# A helical minibinder on ribosomal silencing factor RsfS

The surface this binder covers on RsfS, a ribosomal silencing factor from Phycisphaerae, is a stretch of exposed β-sheet with a loop on one side and a short helical region on the other. It mixes aromatic and aliphatic side chains with acidic groups and accessible backbone. The binder is a 66-residue miniprotein that meets it with two helices and the loop between them.

Target sequence, which may be one domain of the protein: MKRAGTKLEVLRTKSERARIKSQASDTSSAKSFAITAAKLMSELKCSDVVILDLVGRSQICDYMLVVTGTSQRQMRSVGDEVDKVAKAQGSGAWRTSADTGSSWIVLDFVDVVVHLFEPNQRAFYDIEGLWSDAPRLNWRPAATK

Starting binder: DDDIRRLRRELRRYILGFGAALVDPDDDRAKDVLRRALVAIDDPDEVEEALDDMRNFMAARREALR

In silico complex, binder last:
Amino acid sequence: MKRAGTKLEVLRTKSERARIKSQASDTSSAKSFAITAAKLMSELKCSDVVILDLVGRSQICDYMLVVTGTSQRQMRSVGDEVDKVAKAQGSGAWRTSADTGSSWIVLDFVDVVVHLFEPNQRAFYDIEGLWSDAPRLNWRPAATK
Amino acid sequence: DDDIRRLRRELRRYILGFGAALVDPDDDRAKDVLRRALVAIDDPDEVEEALDDMRNFMAARREALR
């Protein structure tokens, strides 16, 4: 056996549950991170950056970012940078999906979920249309505030 | 209630891993499966059927890619 394989699976699952519970209990921290991520993704040349406020509206997350990238390579790099920011803040966030062939990357920070799409995929799936009535956060006040 | 939470957690993982499993961006079946799952995750009466639908879609997709 793989003494490492089974042990790591158990430890990772318990660690993930602990992080999930901690982050789920702090909506203010999740909001701040969602705004920080949006600003970073815009600085890294993503476009049409939207934050959906799903607090009280969905079990999937509190804040959902929907973001358009420019290429699979750029999107992978953007995802890595967002993950670095999350780790530097000590949040212990983890992500569910990042693969090299995908035109759609998901970053799962539990209370915040980022959907990063190539343009055609974003338009086709239109996941944000499922919450057309949800508030959107204003994430651009950094320089003028 | 505990069963719904467990099924919802599994469905959430499928939803969030959906993009990594896709190859064809013009797959209307994939769009329908995903949209059903996104609605169902917030509807306890629909979670189990949406999860079964997702599992069937992913299994068929896996077979088609092999």

All structures and binding outcomes described here are computed, and none has been measured.

In the starting model, the binder's first helix runs from the target's loop residues Gln59 and Ile60 across the sheet at Asp108, Val106 and Trp104. The second helix returns past the target's Phe124, Tyr125, Ile127 and Leu130 and reaches Ser58. At each step a script makes one or two replacements in the parent, meaning the best design so far, and the variant is compared with that parent.

## The sheet face and the connecting loop

Step 1 changes the binder's Leu16 to Tyr and Leu34 to Ile, and the variant scores far below the parent. Leu16, in the first helix, lies against the target's Val106, Asp108 and Val113, while Leu34, in the second, rests on Trp104 and Tyr125. The variant cannot be placed reliably on the target. A tyrosine ring may be too large for the first site, and β-branched isoleucine may fit the second poorly, but the two effects cannot be separated.

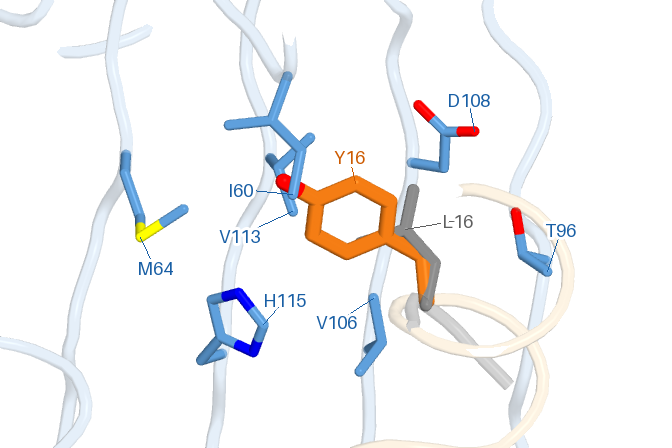
Leu16 to Tyr laid onto the parent's pose near target Val106, Asp108 and Val113, with the old side chain gray, the new one orange and target residues blue. Here and below, any dashes link polar atoms that lie close in one sampled model; the description keeps to bonds found in a majority of the models.

In step 2, the binder's Asp24 becomes Asn, and predicted affinity is higher. Neither side chain at this loop position makes a lasting contact with RsfS. The differences appear nearby: the binder's Asp26 now leans on target Phe124, while Leu22 leaves Trp104 and Pro25 leaves Gln121. Removing a charge from an aspartate-rich loop may let it settle differently, although the contacts alone do not explain the gain. Asn24 is carried forward in the new parent.

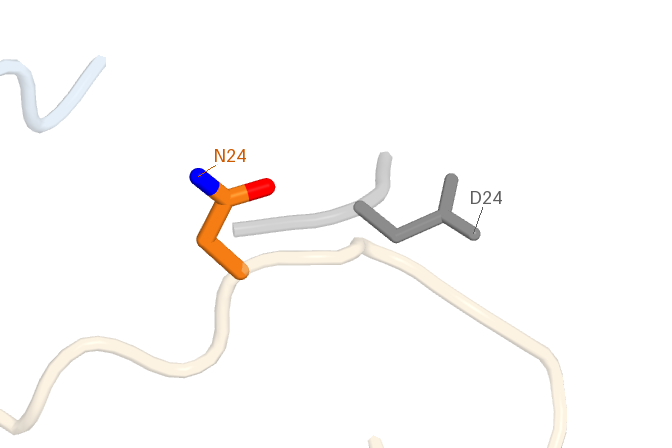
Asp24 to Asn, with no target residue close enough to be drawn.

## Polar contacts along both helices

Step 3 replaces Arg35 with Gln in the second helix, and the predicted effect is strongly negative. In the parent, this arginine hydrogen bonds to the backbone of target Tyr125 and Asp126 and lies against Leu130. The variant adopts another pose, where the glutamine only grazes target Arg3. Glutamine can also donate hydrogen bonds, so the loss suggests that arginine's reach or charge matters here.

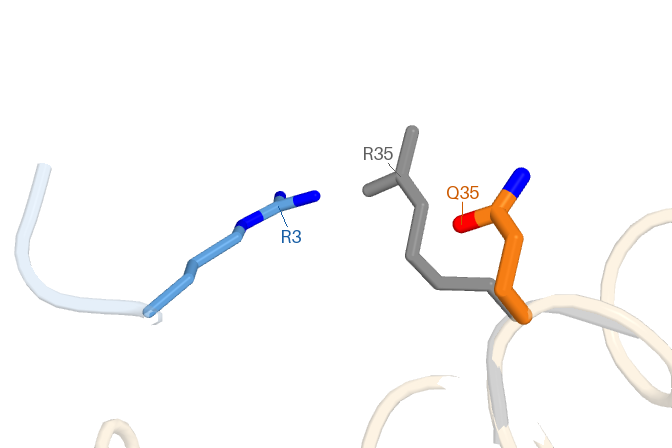
Arg35 to Gln near target Arg3, with the parent laid onto the new pose.

Arg8 to Met and Arg13 to Met come together in step 4, giving a variant predicted to bind far more weakly. Both are in the binder's first helix, where Arg8 rests against target Gln59 and Arg13 has no persistent partner. No dependable pose emerges. The pair removes two positive charges and adds nonpolar surface, and either replacement could be responsible.

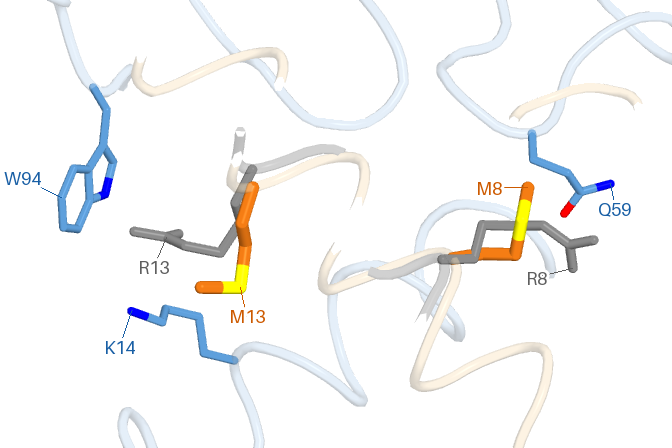
Arg8 to Met and Arg13 to Met laid onto the parent's pose, with target Lys14, Gln59 and Trp94.

Step 5 pairs Arg12 to Ile with Ala20 to Leu, and predicted affinity is much lower. The binder's Arg12 forms a salt bridge with target Asp108 and hydrogen bonds to the backbone of Ile60 and Val110, none of which an isoleucine side chain can do. Ala20, at the end of the same helix, sits against target Ser97. The binder docks differently, with Ile12 on Leu130 and Leu20 just brushing Trp104. Losing the arginine's network is a plausible cause, though crowding at position 20 may contribute.

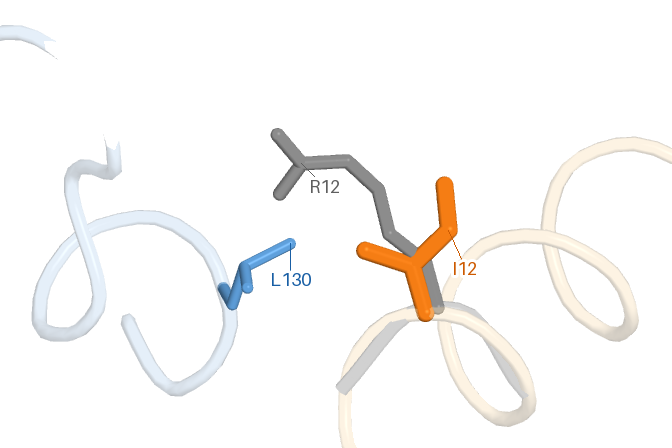
Arg12 to Ile beside target Leu130, with the parent laid onto the new pose.

With Leu22 to Val and Asp42 to Leu, step 6 scores well below the parent. The binder's Leu22 has no stable target contact in this parent. Asp42, in the second helix, hydrogen bonds to target Ser58 and the backbone of Gln59, and a leucine side chain has no polar atoms to take over. The variant's placement is uncertain. Suspicion falls on position 42, but this pair cannot settle the matter.

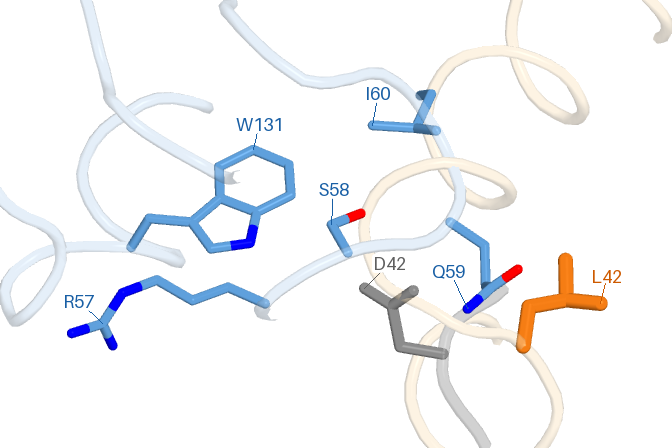
Asp42 to Leu laid onto the parent's pose, among target Arg57, Ser58, Gln59, Ile60 and Trp131.

## Around the target's aromatic residues and Ile60

Step 7 takes Lys31 to Gln and Leu34 to Ala, with a large negative predicted effect. The binder's Lys31 lays its long chain against target Phe124 and Tyr125 and hydrogen bonds to the Phe124 backbone. One helical turn later, Leu34 covers Trp104 and Tyr125. The variant takes a different pose in which neither new residue keeps hold of the target. Shortening both side chains probably leaves too little to cover these rings.

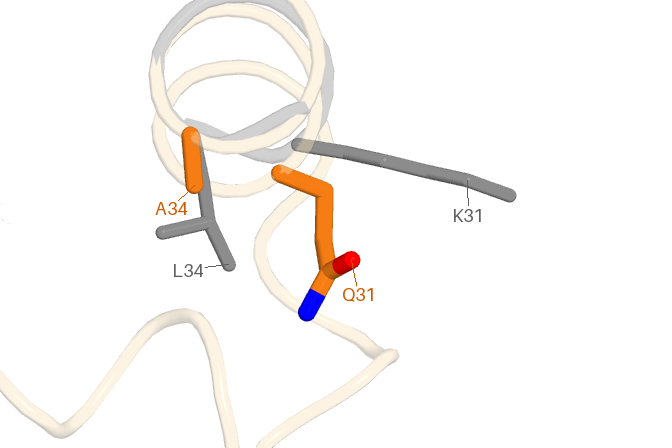
Lys31 to Gln and Leu34 to Ala, with the parent laid onto the new pose and no target residue close enough to be drawn.

In step 8, Arg9 goes to Asn and Gly19 to Leu, and the design is predicted to bind much more weakly. The binder's Arg9 makes only glancing contact with target Arg19, while Gly19 forms a backbone hydrogen bond to target Ser102. The model finds no convincing arrangement for the variant. Leucine may have the wrong shape for position 19, or asparagine, a poor helix former, may weaken the first helix.

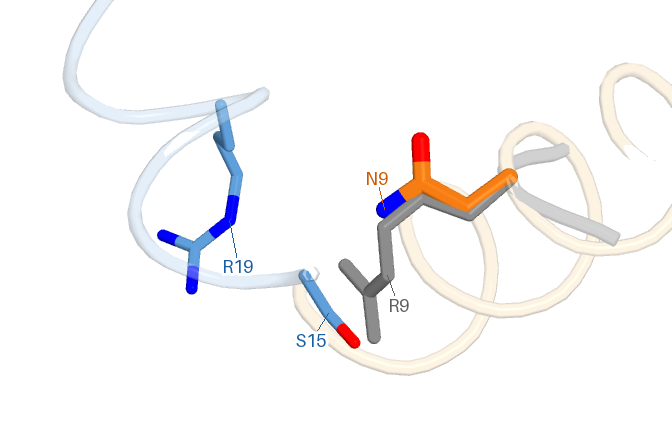
Arg9 to Asn laid onto the parent's pose, near target Ser15 and Arg19.

Step 9 combines Arg12 to Ile with Leu38 to Met, and it too scores far below the parent. The binder again gives up the side chain that pairs with target Asp108. Leu38, which nestles against target Ile127 and Leu130, becomes more flexible but stays hydrophobic. No reliable pose results. Two poor outcomes sharing Ile12 strengthen the case for arginine there, without isolating it or telling us whether methionine is tolerated at 38.

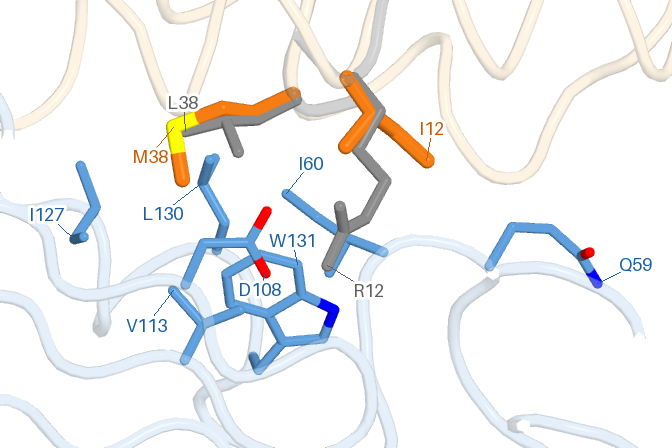
Arg12 to Ile and Leu38 to Met laid onto the parent's pose, with target residues including Ile60, Asp108, Ile127 and Leu130.

## The binder's N-terminus and the flanks of the interface

Ile4 to Arg, in step 10, leaves predicted affinity about the same. This position near the binder's N-terminus has no regular contact with RsfS as either residue, which probably explains its tolerance. Elsewhere, the binder's Ile41 loses touch with target Ile60 at no evident cost. The parent keeps Ile4.

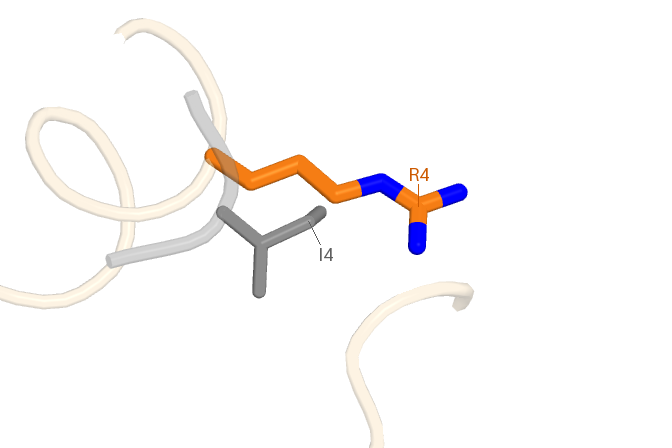
Ile4 to Arg, with no target residue near enough to be drawn.

Step 11 changes Ile15 to Trp and Arg35 to Leu, and predicted affinity is far lower. In the parent, the binder's Ile15 meets target Ile60 in a compact aliphatic contact, and Arg35 reaches the backbone of Tyr125 and Asp126. The pose changes, leaving both new side chains without a consistent partner. Leucine at 35 cannot make those hydrogen bonds, so the result agrees with step 3, although tryptophan's bulk could be a separate problem.

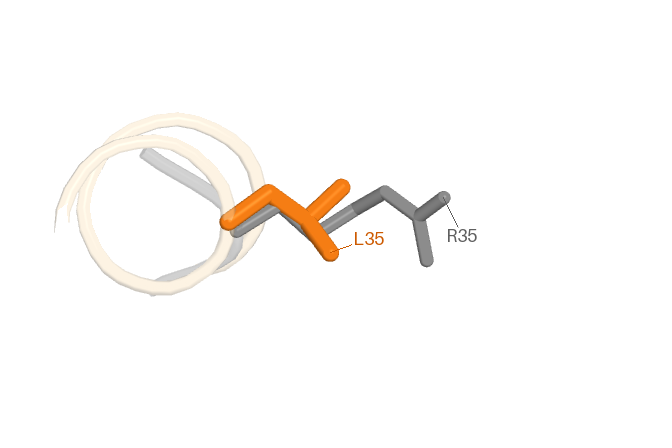
Arg35 to Leu, with the parent laid onto the new pose and no target residue within drawing range.

Step 12 brings Leu22 to Glu together with Leu34 to Ala, and the predicted effect is sharply negative. The binder's loop gains a negative charge at a position with no firm target contact, and the second helix loses the side chain covering target Trp104 and Tyr125. The variant has no trustworthy pose. Every variant altering Leu34 has scored poorly, which suggests leucine suits this site, but each also carries another replacement.

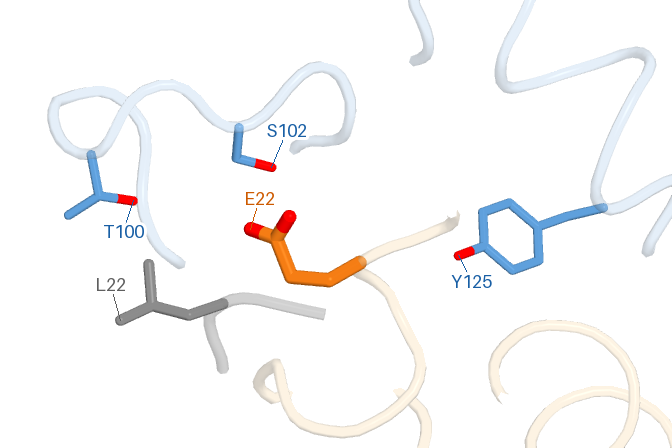
Leu22 to Glu laid onto the parent's pose, near target Thr100, Ser102 and Tyr125.

Step 13, Ala20 to Gln with Asp27 to Trp, scores a long way below the parent. The binder's small Ala20 sits against target Ser97, and Asp27, in the loop, only skims Phe124. Both become larger, and the complex is no longer modelled with confidence. As in step 5, there may be little room beside Ser97, though the tryptophan could equally disturb the loop.

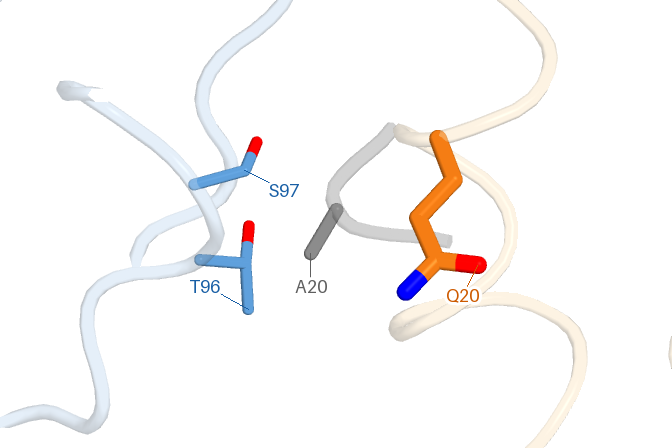
Ala20 to Gln laid onto the parent's pose, beside target Thr96 and Ser97.

## The Leu130 patch, Trp104 and the Ser58 loop

Step 14 changes only Leu38, to Glu, and the variant is predicted to bind far more weakly. The binder's leucine lies on the hydrocarbon side chains of target Ile127 and Leu130. The variant moves to another pose, with the glutamate holding no lasting contact. The likely reason is the cost of stripping water from a carboxylate to press it against a nonpolar patch.

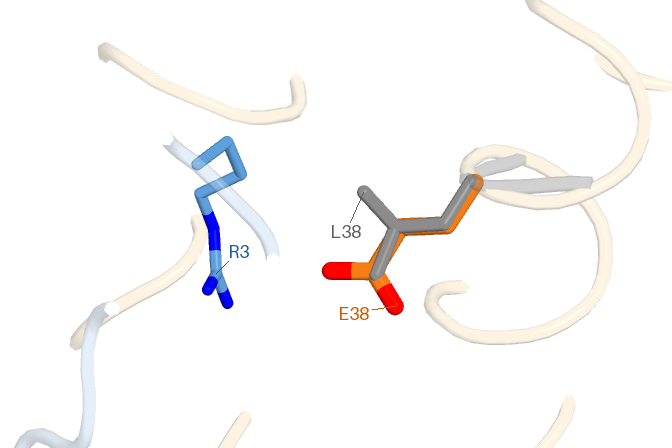
Leu38 to Glu with target Arg3, the parent laid onto the new pose.

For step 15, Phe18 becomes Trp and Ala20 becomes Met, and predicted affinity is much lower. The binder's Phe18 packs against target Trp104 and Tyr125. In the variant's altered pose, Trp18 lies on Ile60 instead, and Met20 has no stable partner in place of Ser97. Keeping an aromatic ring at 18 is not enough in this pair. Leucine, glutamine and methionine at 20 have all accompanied large losses, consistent with a tight site, though none is tested alone.

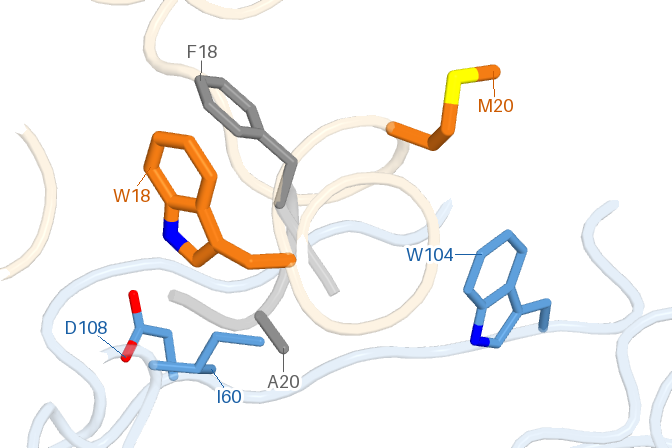
Phe18 to Trp and Ala20 to Met with target Ile60, Trp104 and Asp108, the parent laid onto the new pose.

Step 16 makes Asp42 to Leu on its own, and the variant scores far below the parent. The side chain that hydrogen bonds to target Ser58 and the Gln59 backbone is gone, and again no credible pose is found. This replacement is therefore enough to produce a loss like that of step 6, and the effect of Val22 remains unknown. The target's loop appears to need a polar partner here.

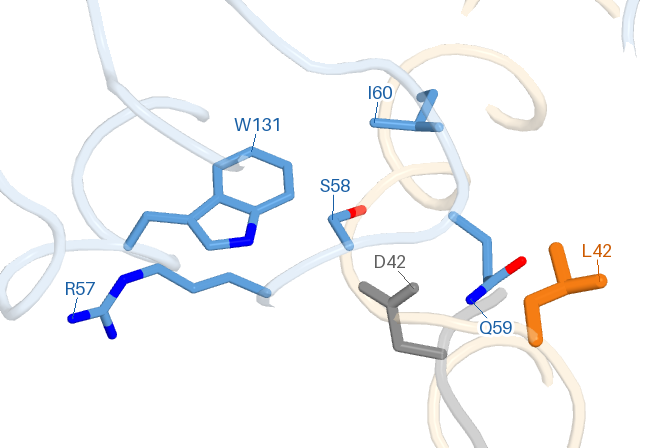
Asp42 to Leu laid onto the parent's pose, facing target Arg57, Ser58, Gln59, Ile60 and Trp131.

## The end of the first helix and the loop beyond it

Step 17 replaces Gly19 with Pro and Asp26 with Arg, and the design is predicted to bind more tightly. Where the binder's Gly19 offered a backbone hydrogen bond to target Ser102, the proline ring lies against Ser97, Ala98, Asp99, Trp104 and Val106. Arg26 keeps the contact with target Phe124 but gives up the aspartate's hydrogen bonds to Gln121 and Tyr125 and its packing on Tyr125.

The pose shifts. The binder's Gly17 and Pro25 gain backbone hydrogen bonds to target Ser97 and Gln121, respectively, and Leu22 returns to Trp104. Meanwhile, Phe18 leaves Tyr125, and Asp42 loses its hydrogen bond to Ser58. A compact, rigid proline may fill a space that suits the leucine of step 8 less well. Arg26 also makes the acidic loop less negative, as Asn24 did, so neither replacement can take sole credit. Both are kept.

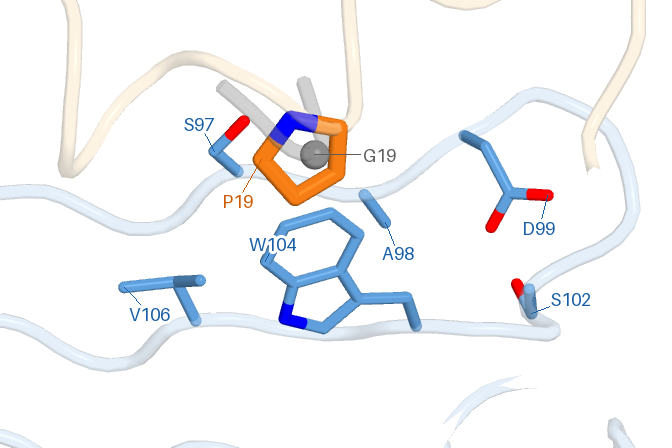
Gly19 to Pro among target Ser97, Ala98, Asp99, Ser102, Trp104 and Val106.

## The complete interface

The best design overall is that of step 17, carrying Gly19 to Pro, Asp24 to Asn and Asp26 to Arg. It scores far above the starting binder, and its interface is modelled with confidence.

Final binder: DDDIRRLRRELRRYILGFPAALVNPRDDRAKDVLRRALVAIDDPDEVEEALDDMRNFMAARREALR

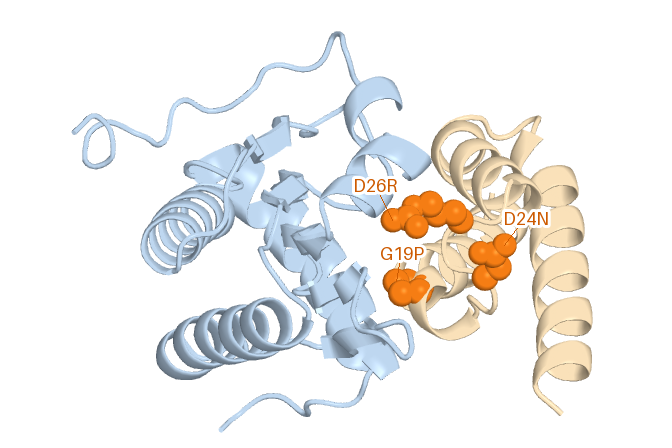
The whole final complex, with the target pale blue, the binder pale orange and side chains that differ from the start as orange spheres.

## What this surface asks of a binder

The predictions favor a nonpolar center of closely fitted side chains. The binder's Ile15 and Ile41 meet target Ile60, Leu16 covers Val106 and Val113, and Phe18 and Leu34 lie on Trp104. Leu38 sits on Ile127, Leu130 and Trp131, and has the clearest evidence, since a glutamate there is enough to cause a large predicted loss.

Around that center, the models favor specific polar partners: Arg35 for target Asp126 and the neighboring backbone, and Asp42 for the Gln59 backbone, both supported by single replacements. Arg12 at target Asp108 and Lys31 at Phe124 also look worth keeping, though that evidence comes from pairs.

Near the binder's loop, the predictions favor a compact proline at 19, a small residue at 20, and less negative charge at 24 and 26, with Pro19 and Arg26 supported only together. They argue against charging the hydrophobic patch, trading the polar anchors for nonpolar side chains and, more tentatively, enlarging residues that already fit the target.